# A minibinder against 7,8-dihydroneopterin aldolase

The target is bacterial 7,8-dihydroneopterin aldolase.

Target sequence: MSRDVIRMTNMSFYGHHGVDDSERELGGRFSLDVELYCDLRAAGRSDSLHDTVDYKAVYELVRQVEAGCNYKLLEALVHDVAQAVLSRFVVDAVTVRARKQSVPLGGLIDHTEIEIHRTRSDLET

Starting binder: GLEELERIRQEILDAIEAVTIALFEAFDEMKAAYKAGDKEGLKKAADKLKELGREQKGLSKMYVEVSKMIKAAQQ

Predicted structure:
């Protein structure tokens, strides 16, 4: 796995994800991190977008996944983001983190965070 | 064409950003009302979230549809 990484941090949105119907109806604040593991040496030499992963395109893909479905579990959201990234972009691996704020937990906990790491061998067909 | 579809998608994203900011504010109001035991504030914030959520849902649907059109145009 490459030591080089592209990090897209704290992509924030208002999502309608959760196990409870009322939680999905009202929604909540959450954010995503995406880390792309790929060799950046060619892009570093060429200064060409063609030789790297277009992180604007990654952001748009993440946006599409989030907007396309109301998930019960953050695990399912991050799973779909990871699958989409690995399917669309040439990267060795992806790490996806999702953070969710919840009103019932607001007094004692800042947020819940899920993190997954997937390689190309984890790509489903 | 593709350039026009991308411009439309950007306009939708700008509108989504605006409604998202309003949703964040209403969500923070709901949290504050919950902590304060303010039942009237809680209901007001929840009603605001539902109204803004309907607007967001419409924009999100438009975003997904135009994104499909862009993908089709790139093939």
């Amino acid at each position: 796995m490459s030591r080089d990484v592209i990090r897209m941090t704290n992509m924030s949105f208002y999502g309608h994800h959760g196990v409870d119907d009322s939680e999905r109806e009202l929604g909540g604040r959450f954010s995503l991190d995406v880390e792309l593991y790929c060799d950046l040496r060619a892009a570093g030499r060429s200064d060409s977008l063609h030789d790297t992963v277009d992180y604007k395109a990654v952001y748009e893909l993440v946006r599409q996944v989030e907007a396309g479905c109301n998930y019960k579990l953050l695990e399912a959201l991050v799973h779909d983001v990871a699958q989409a990234v690995l399917s669309r972009f040439v990267v060795d691996a992806v790490t996806v983190r999702a953070r969710k704020q919840s009103v019932p937990l607001g007094g004692l906990i800042d947020h819940t965070e899920i993190e997954i790491h997937r390689t190309r061998s984890d790509l489903e067909t | 064409g593709l350039e026009e579809l991308e411009r439309i998608r950007q306009e939708i994203l700008d509108a989504i950003e605006a409604v998202t900011i309003a949703l964040f504010e209403a969500f923070d109001e709901m949290k504050a009302a919950y902590k304060a035991g303010d039942k009237e504030g809680l209901k007001k914030a929840a009603d605001k979230l539902k109204e803004l959520g309907r607007e967001q849902k419409g924009l999100s649907k438009m975003y997904v549809e135009v994104s499909k059109m862009i993908k089709a145009a790139q093939q």

All structures here are modeled, and the effects on binding are estimates that no experiment has tested.

## Aromatic and polar contacts on both helices

What happens when Y63F removes a hydroxyl from the binder's helix 2?

Prediction: The mutant is expected to bind more tightly than the start. Either ring rests against target R63 and Q64, so local contacts do not explain the gain, though binder Q10 adds a hydrogen bond to target K56. This mutant becomes the reference, the best design so far, on which mutants are built and judged until one improves on it.

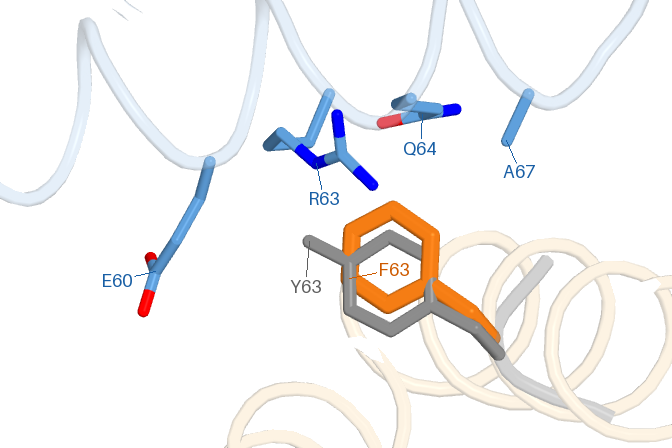
Y63F near target E60, R63, Q64 and A67, with the old side chain gray, the new one orange and target residues blue. The close-ups each come from a single predicted structure, whose polar contacts are dashed; the text goes by what most predictions agree on, which may be fewer bonds.

How does F24E, exchanging a ring for an acid on helix 1, fare?

Prediction: A large predicted loss. Binder F24 lies against target S12, F13, Y14 and R29, whereas glutamate touches only R29. This patch probably needs a broad nonpolar side chain.

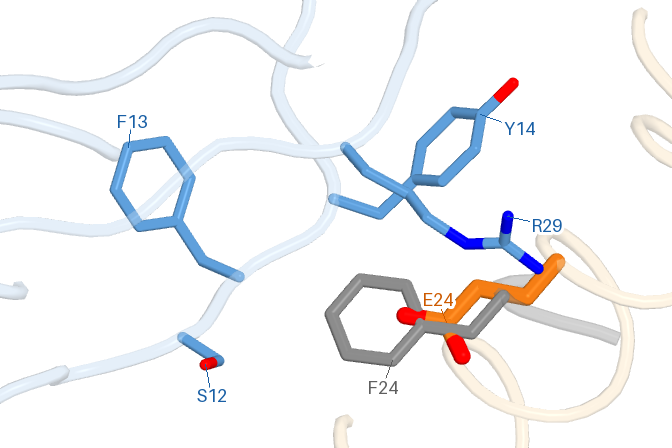
F24E beside target S12, F13, Y14 and R29.

What about Q10E+Q56Y, replacing a glutamine on each helix?

Prediction: The pair is predicted to bind more weakly. Binder position 10 loses its hydrogen bond to target K56 and brings negative charge near target E60. Binder Y56 keeps the bond to target Y14's backbone and adds one to target E66, but merely leans on target H16, formerly a hydrogen-bond partner. This mutant alone cannot apportion the loss.

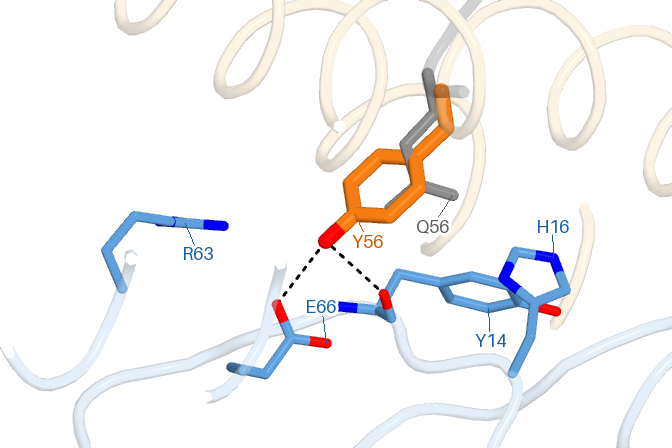
Q56Y among target Y14, H16, R63 and E66.

How does helix 1 respond to two acids, L23E+F27E?

Prediction: Binding is expected to be far weaker. Binder L23 and F27 both cover target Y14 in the reference, and F27 also reaches target G28, R29 and V103. The mutant cannot be placed reliably, so lost nonpolar cover is only a plausible cause.

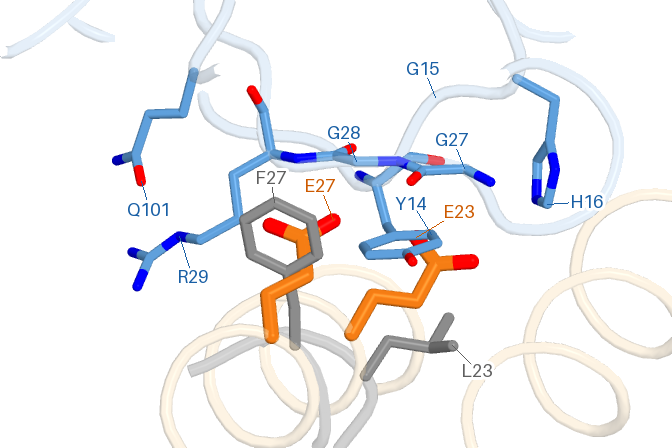
L23E+F27E overlaid on the reference's pose, near target Y14, G28 and R29.

Does the shorter, acidic side chain of Q10D make a difference?

Prediction: Predicted binding is about level. Binder D10 turns the hydrogen bond with target K56 into a salt bridge. However, it sits near target E60, and binder R9 approaches target K56, so repulsions may cancel the attraction.

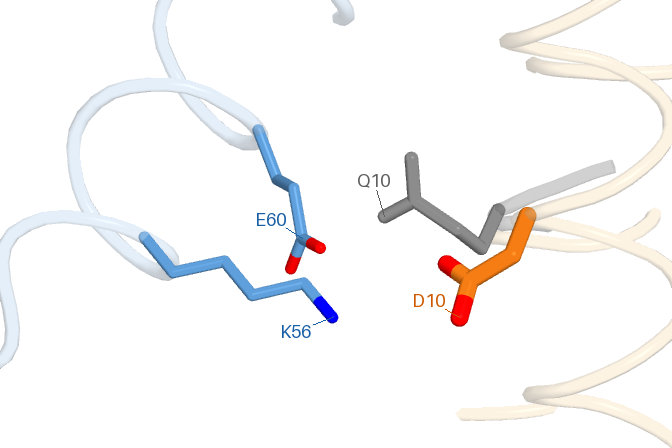
Q10D with target K56 and E60.

And if Q56T shortens a polar side chain on helix 2?

Prediction: Little change is expected. Threonine gives up the hydrogen bonds to target H16 and the Y14 backbone. Perhaps they contribute little, or new contacts compensate, including a salt bridge from binder K50 to target E25.

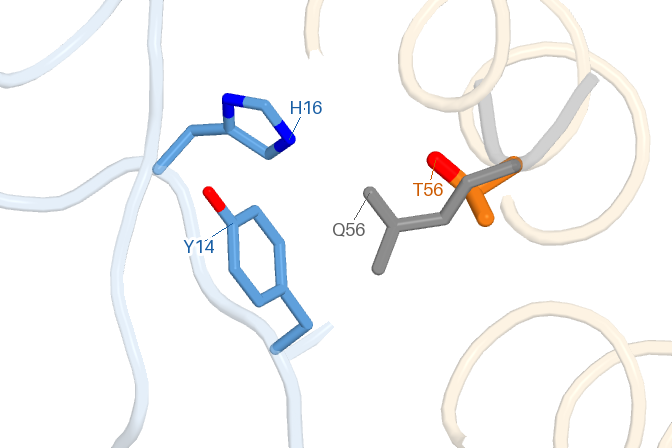
Q56T beside target Y14 and H16.

## Around binder position 23

What follows from I16V+L23P, both on helix 1?

Prediction: The mutant is predicted to bind much more weakly, and its placement is uncertain. In the reference, binder I16 only grazes target R63, while L23 meets target Y14. Proline disrupts helices and is the likelier cause, though it is not tested alone.

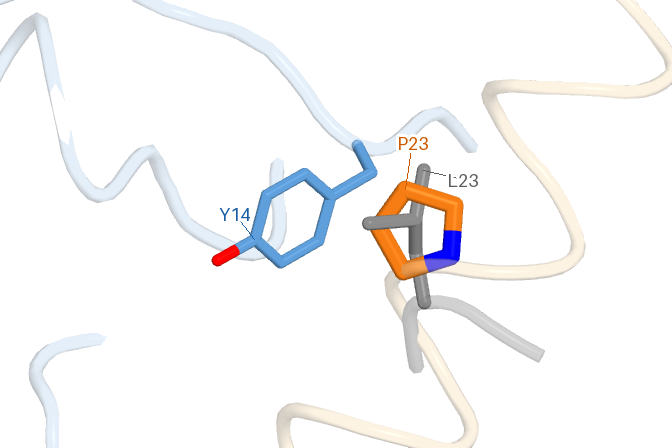
L23P next to target Y14.

Where does L23I+S60A, with one mutation per helix, land?

Prediction: At a large predicted loss, with no dependable model of the complex. Isoleucine branches nearer the backbone and may fit target Y14 poorly. Binder S60 scarcely reaches target A67, but its replacement could also matter.

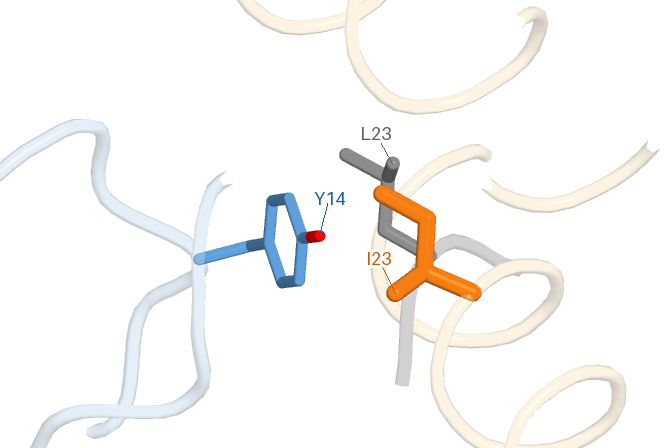
L23I next to target Y14.

## Facing target Q64 and Y14

What does F63L+S67H do on helix 2?

Prediction: Modeled binding stays about the same. Binder L63 only brushes target R63, and H67 loses serine's contact with target Q64. Binder R9 and Q10 also release target E60 and K56. New packing, from binder Y34 to target P104 and binder K50 to target L26, may compensate.

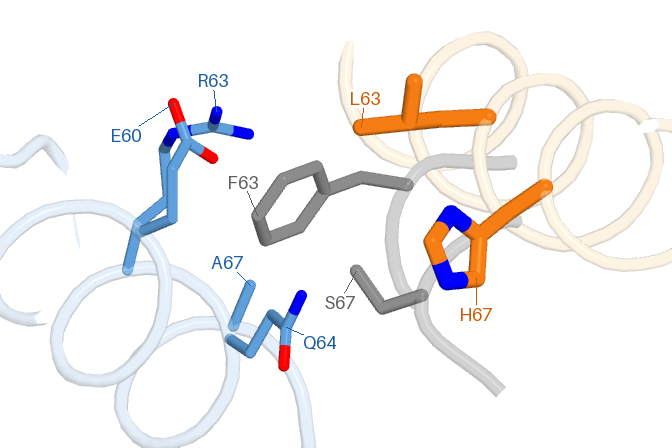
F63L+S67H near target E60, R63, Q64 and A67.

How does a small polar side chain, F63N, compare?

Prediction: No appreciable change is predicted. Asparagine makes no lasting target contact, while binder Y34 and K50 again gain packing. A ring at binder position 63 thus seems dispensable, despite phenylalanine's advantage over tyrosine.

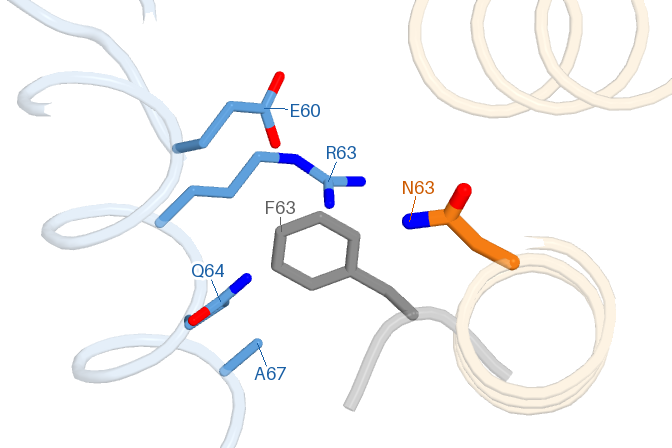
F63N near target E60, R63, Q64 and A67.

What if F24D places a short acid on helix 1?

Prediction: Far weaker binding is predicted, and no trustworthy bound arrangement emerges. Both acids at binder position 24 fare badly, suggesting that negative charge near target R29 cannot replace the ring's packing.

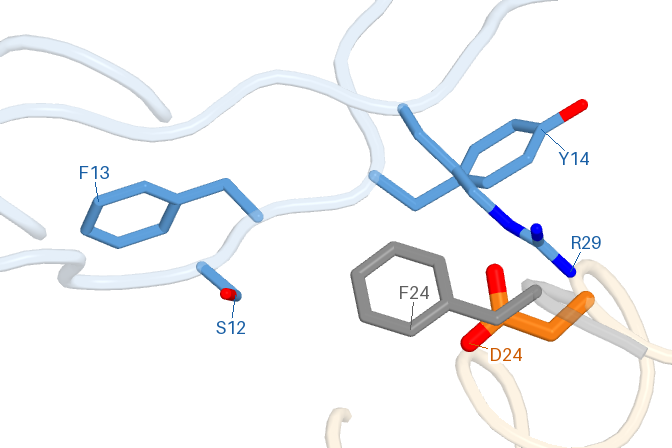
F24D beside target S12, F13, Y14 and R29.

What does Q56Y do on its own?

Prediction: A predicted loss, even without Q10E. Tyrosine again trades the hydrogen bond with target H16 for one with target E66, while binder T20 and K31 lose touch with target F13 and V103. Since threonine is tolerated, bulk is a likelier problem than the missing bond.

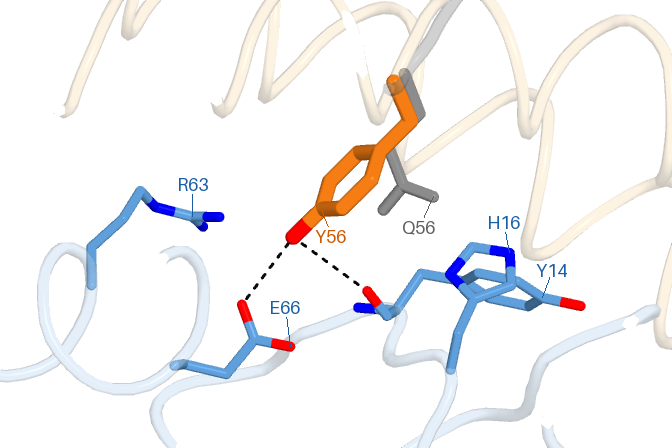
Q56Y among target Y14, H16, R63 and E66.

## Facing target R29 and R88

How does F27E+S60N, introducing an acid and an amide, turn out?

Prediction: It is predicted to bind more tightly and becomes the reference. Binder E27 still touches target Y14 and forms a salt bridge with target R29, which also gains a backbone hydrogen bond with binder F24. Binder N60 settles against target A67. Neither mutation can take sole credit, but glutamate can evidently be accommodated at 27 with L23 in place.

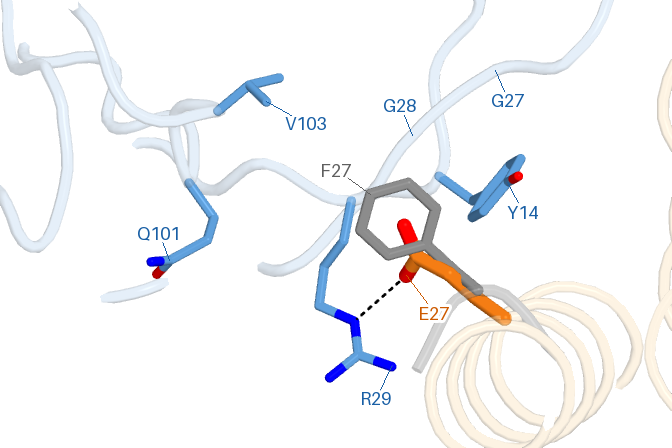
F27E with target Y14, G28, R29 and V103.

What comes of enlarging two helix 1 side chains with T20L+E27Y?

Prediction: A large predicted loss. Binder L20 reaches target Y14 as well as F13, and binder Y27 spreads over target Y14, G28, R29 and V103. Yet target R29 loses that salt bridge and backbone hydrogen bond. Their absence, or crowding by leucine, may outweigh the added packing.

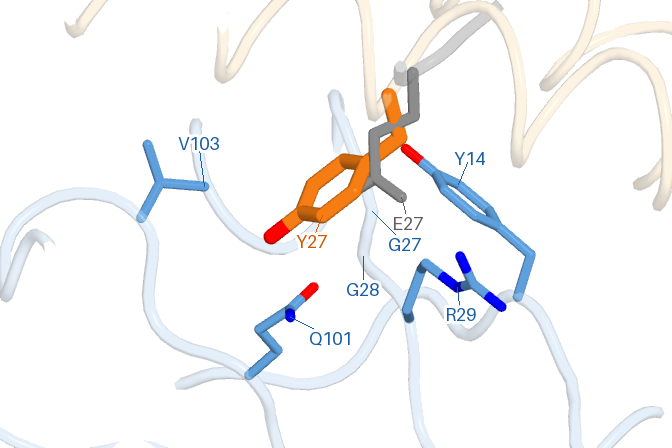
E27Y with target Y14, G28, R29 and V103.

What if K71E reverses a charge on helix 2?

Prediction: A predicted gain, and the mutation joins the reference. Binder K71 sits near the similarly positive target R88. Glutamate instead lies against R88, forms a salt bridge with it and hydrogen-bonds to target Q64, apparently turning repulsion into attraction.

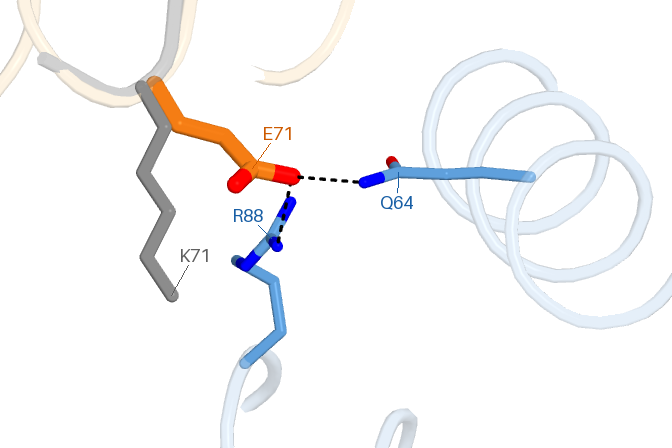
K71E beside target Q64 and R88.

## Along helix 1

How does L23Q, polar but uncharged, behave?

Prediction: It is predicted to bind more weakly. Glutamine still touches target Y14, but binder F24 slips from target S12. An amide is probably a poorer partner than leucine for the target's ring.

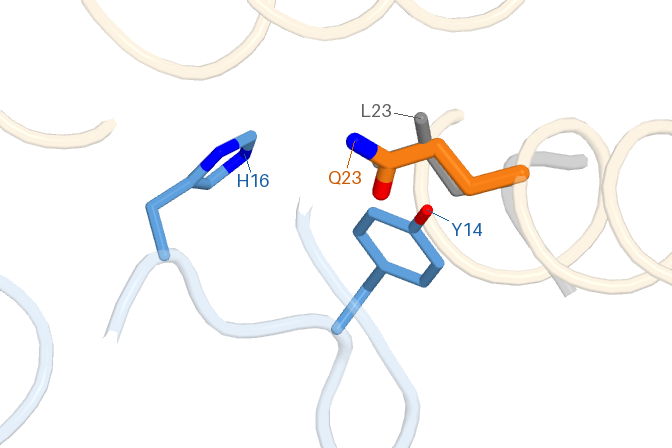
L23Q near target Y14 and H16.

What results when Q10E+E27Q moves a negative charge along the helix?

Prediction: Weaker binding is expected. Binder E10 gains a salt bridge to target K56, while binder Q27 stays on target Y14 but cannot form one with target R29. Binder F24's backbone hydrogen bond to R29 also disappears. Pairing with R29 may matter more, though the mutations are not separated.

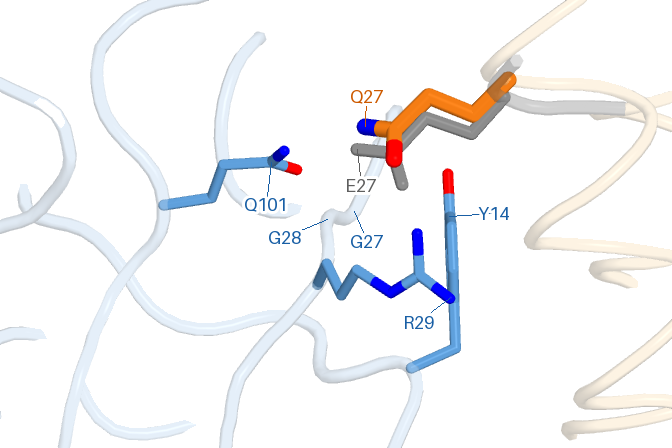
E27Q with target Y14, G28, R29 and Q101.

## The whole interface

The best design overall carries F27E+S60N+Y63F+K71E. It is predicted to bind far more tightly than the start, through a confidently modeled interface.

Final binder: GLEELERIRQEILDAIEAVTIALFEAEDEMKAAYKAGDKEGLKKAADKLKELGREQKGLNKMFVEVSKMIEAAQQ

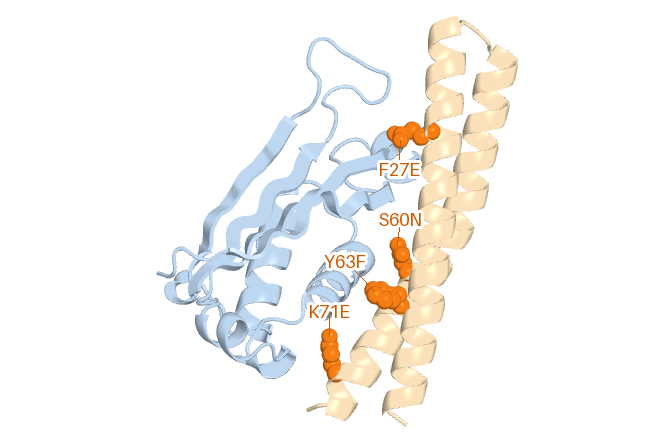
The final complex, with the target pale blue, the binder pale orange and the side chains of F27E+S60N+Y63F+K71E as orange spheres.

The predictions favor a nonpolar core, with binder F24 across target S12, F13, Y14 and R29, and binder L23 on target Y14. Around it they favor acids facing the target's arginines: E71 opposite R88, and E27 joining D28 opposite R29. The case for E71 is direct, whereas E27's gain is shared with N60, which rests on target A67.

Other binder positions allow more freedom. Phenylalanine is preferred to tyrosine at 63, though asparagine does about as well as phenylalanine. Position 10 accepts glutamine or aspartate, and 56 accepts glutamine or threonine.

The predictions argue against acids at binder position 24, glutamine at 23, tyrosine at 56 and lysine at 71. Every mutant that replaces L23 is predicted to bind more weakly, so they favor keeping that leucine beside F24.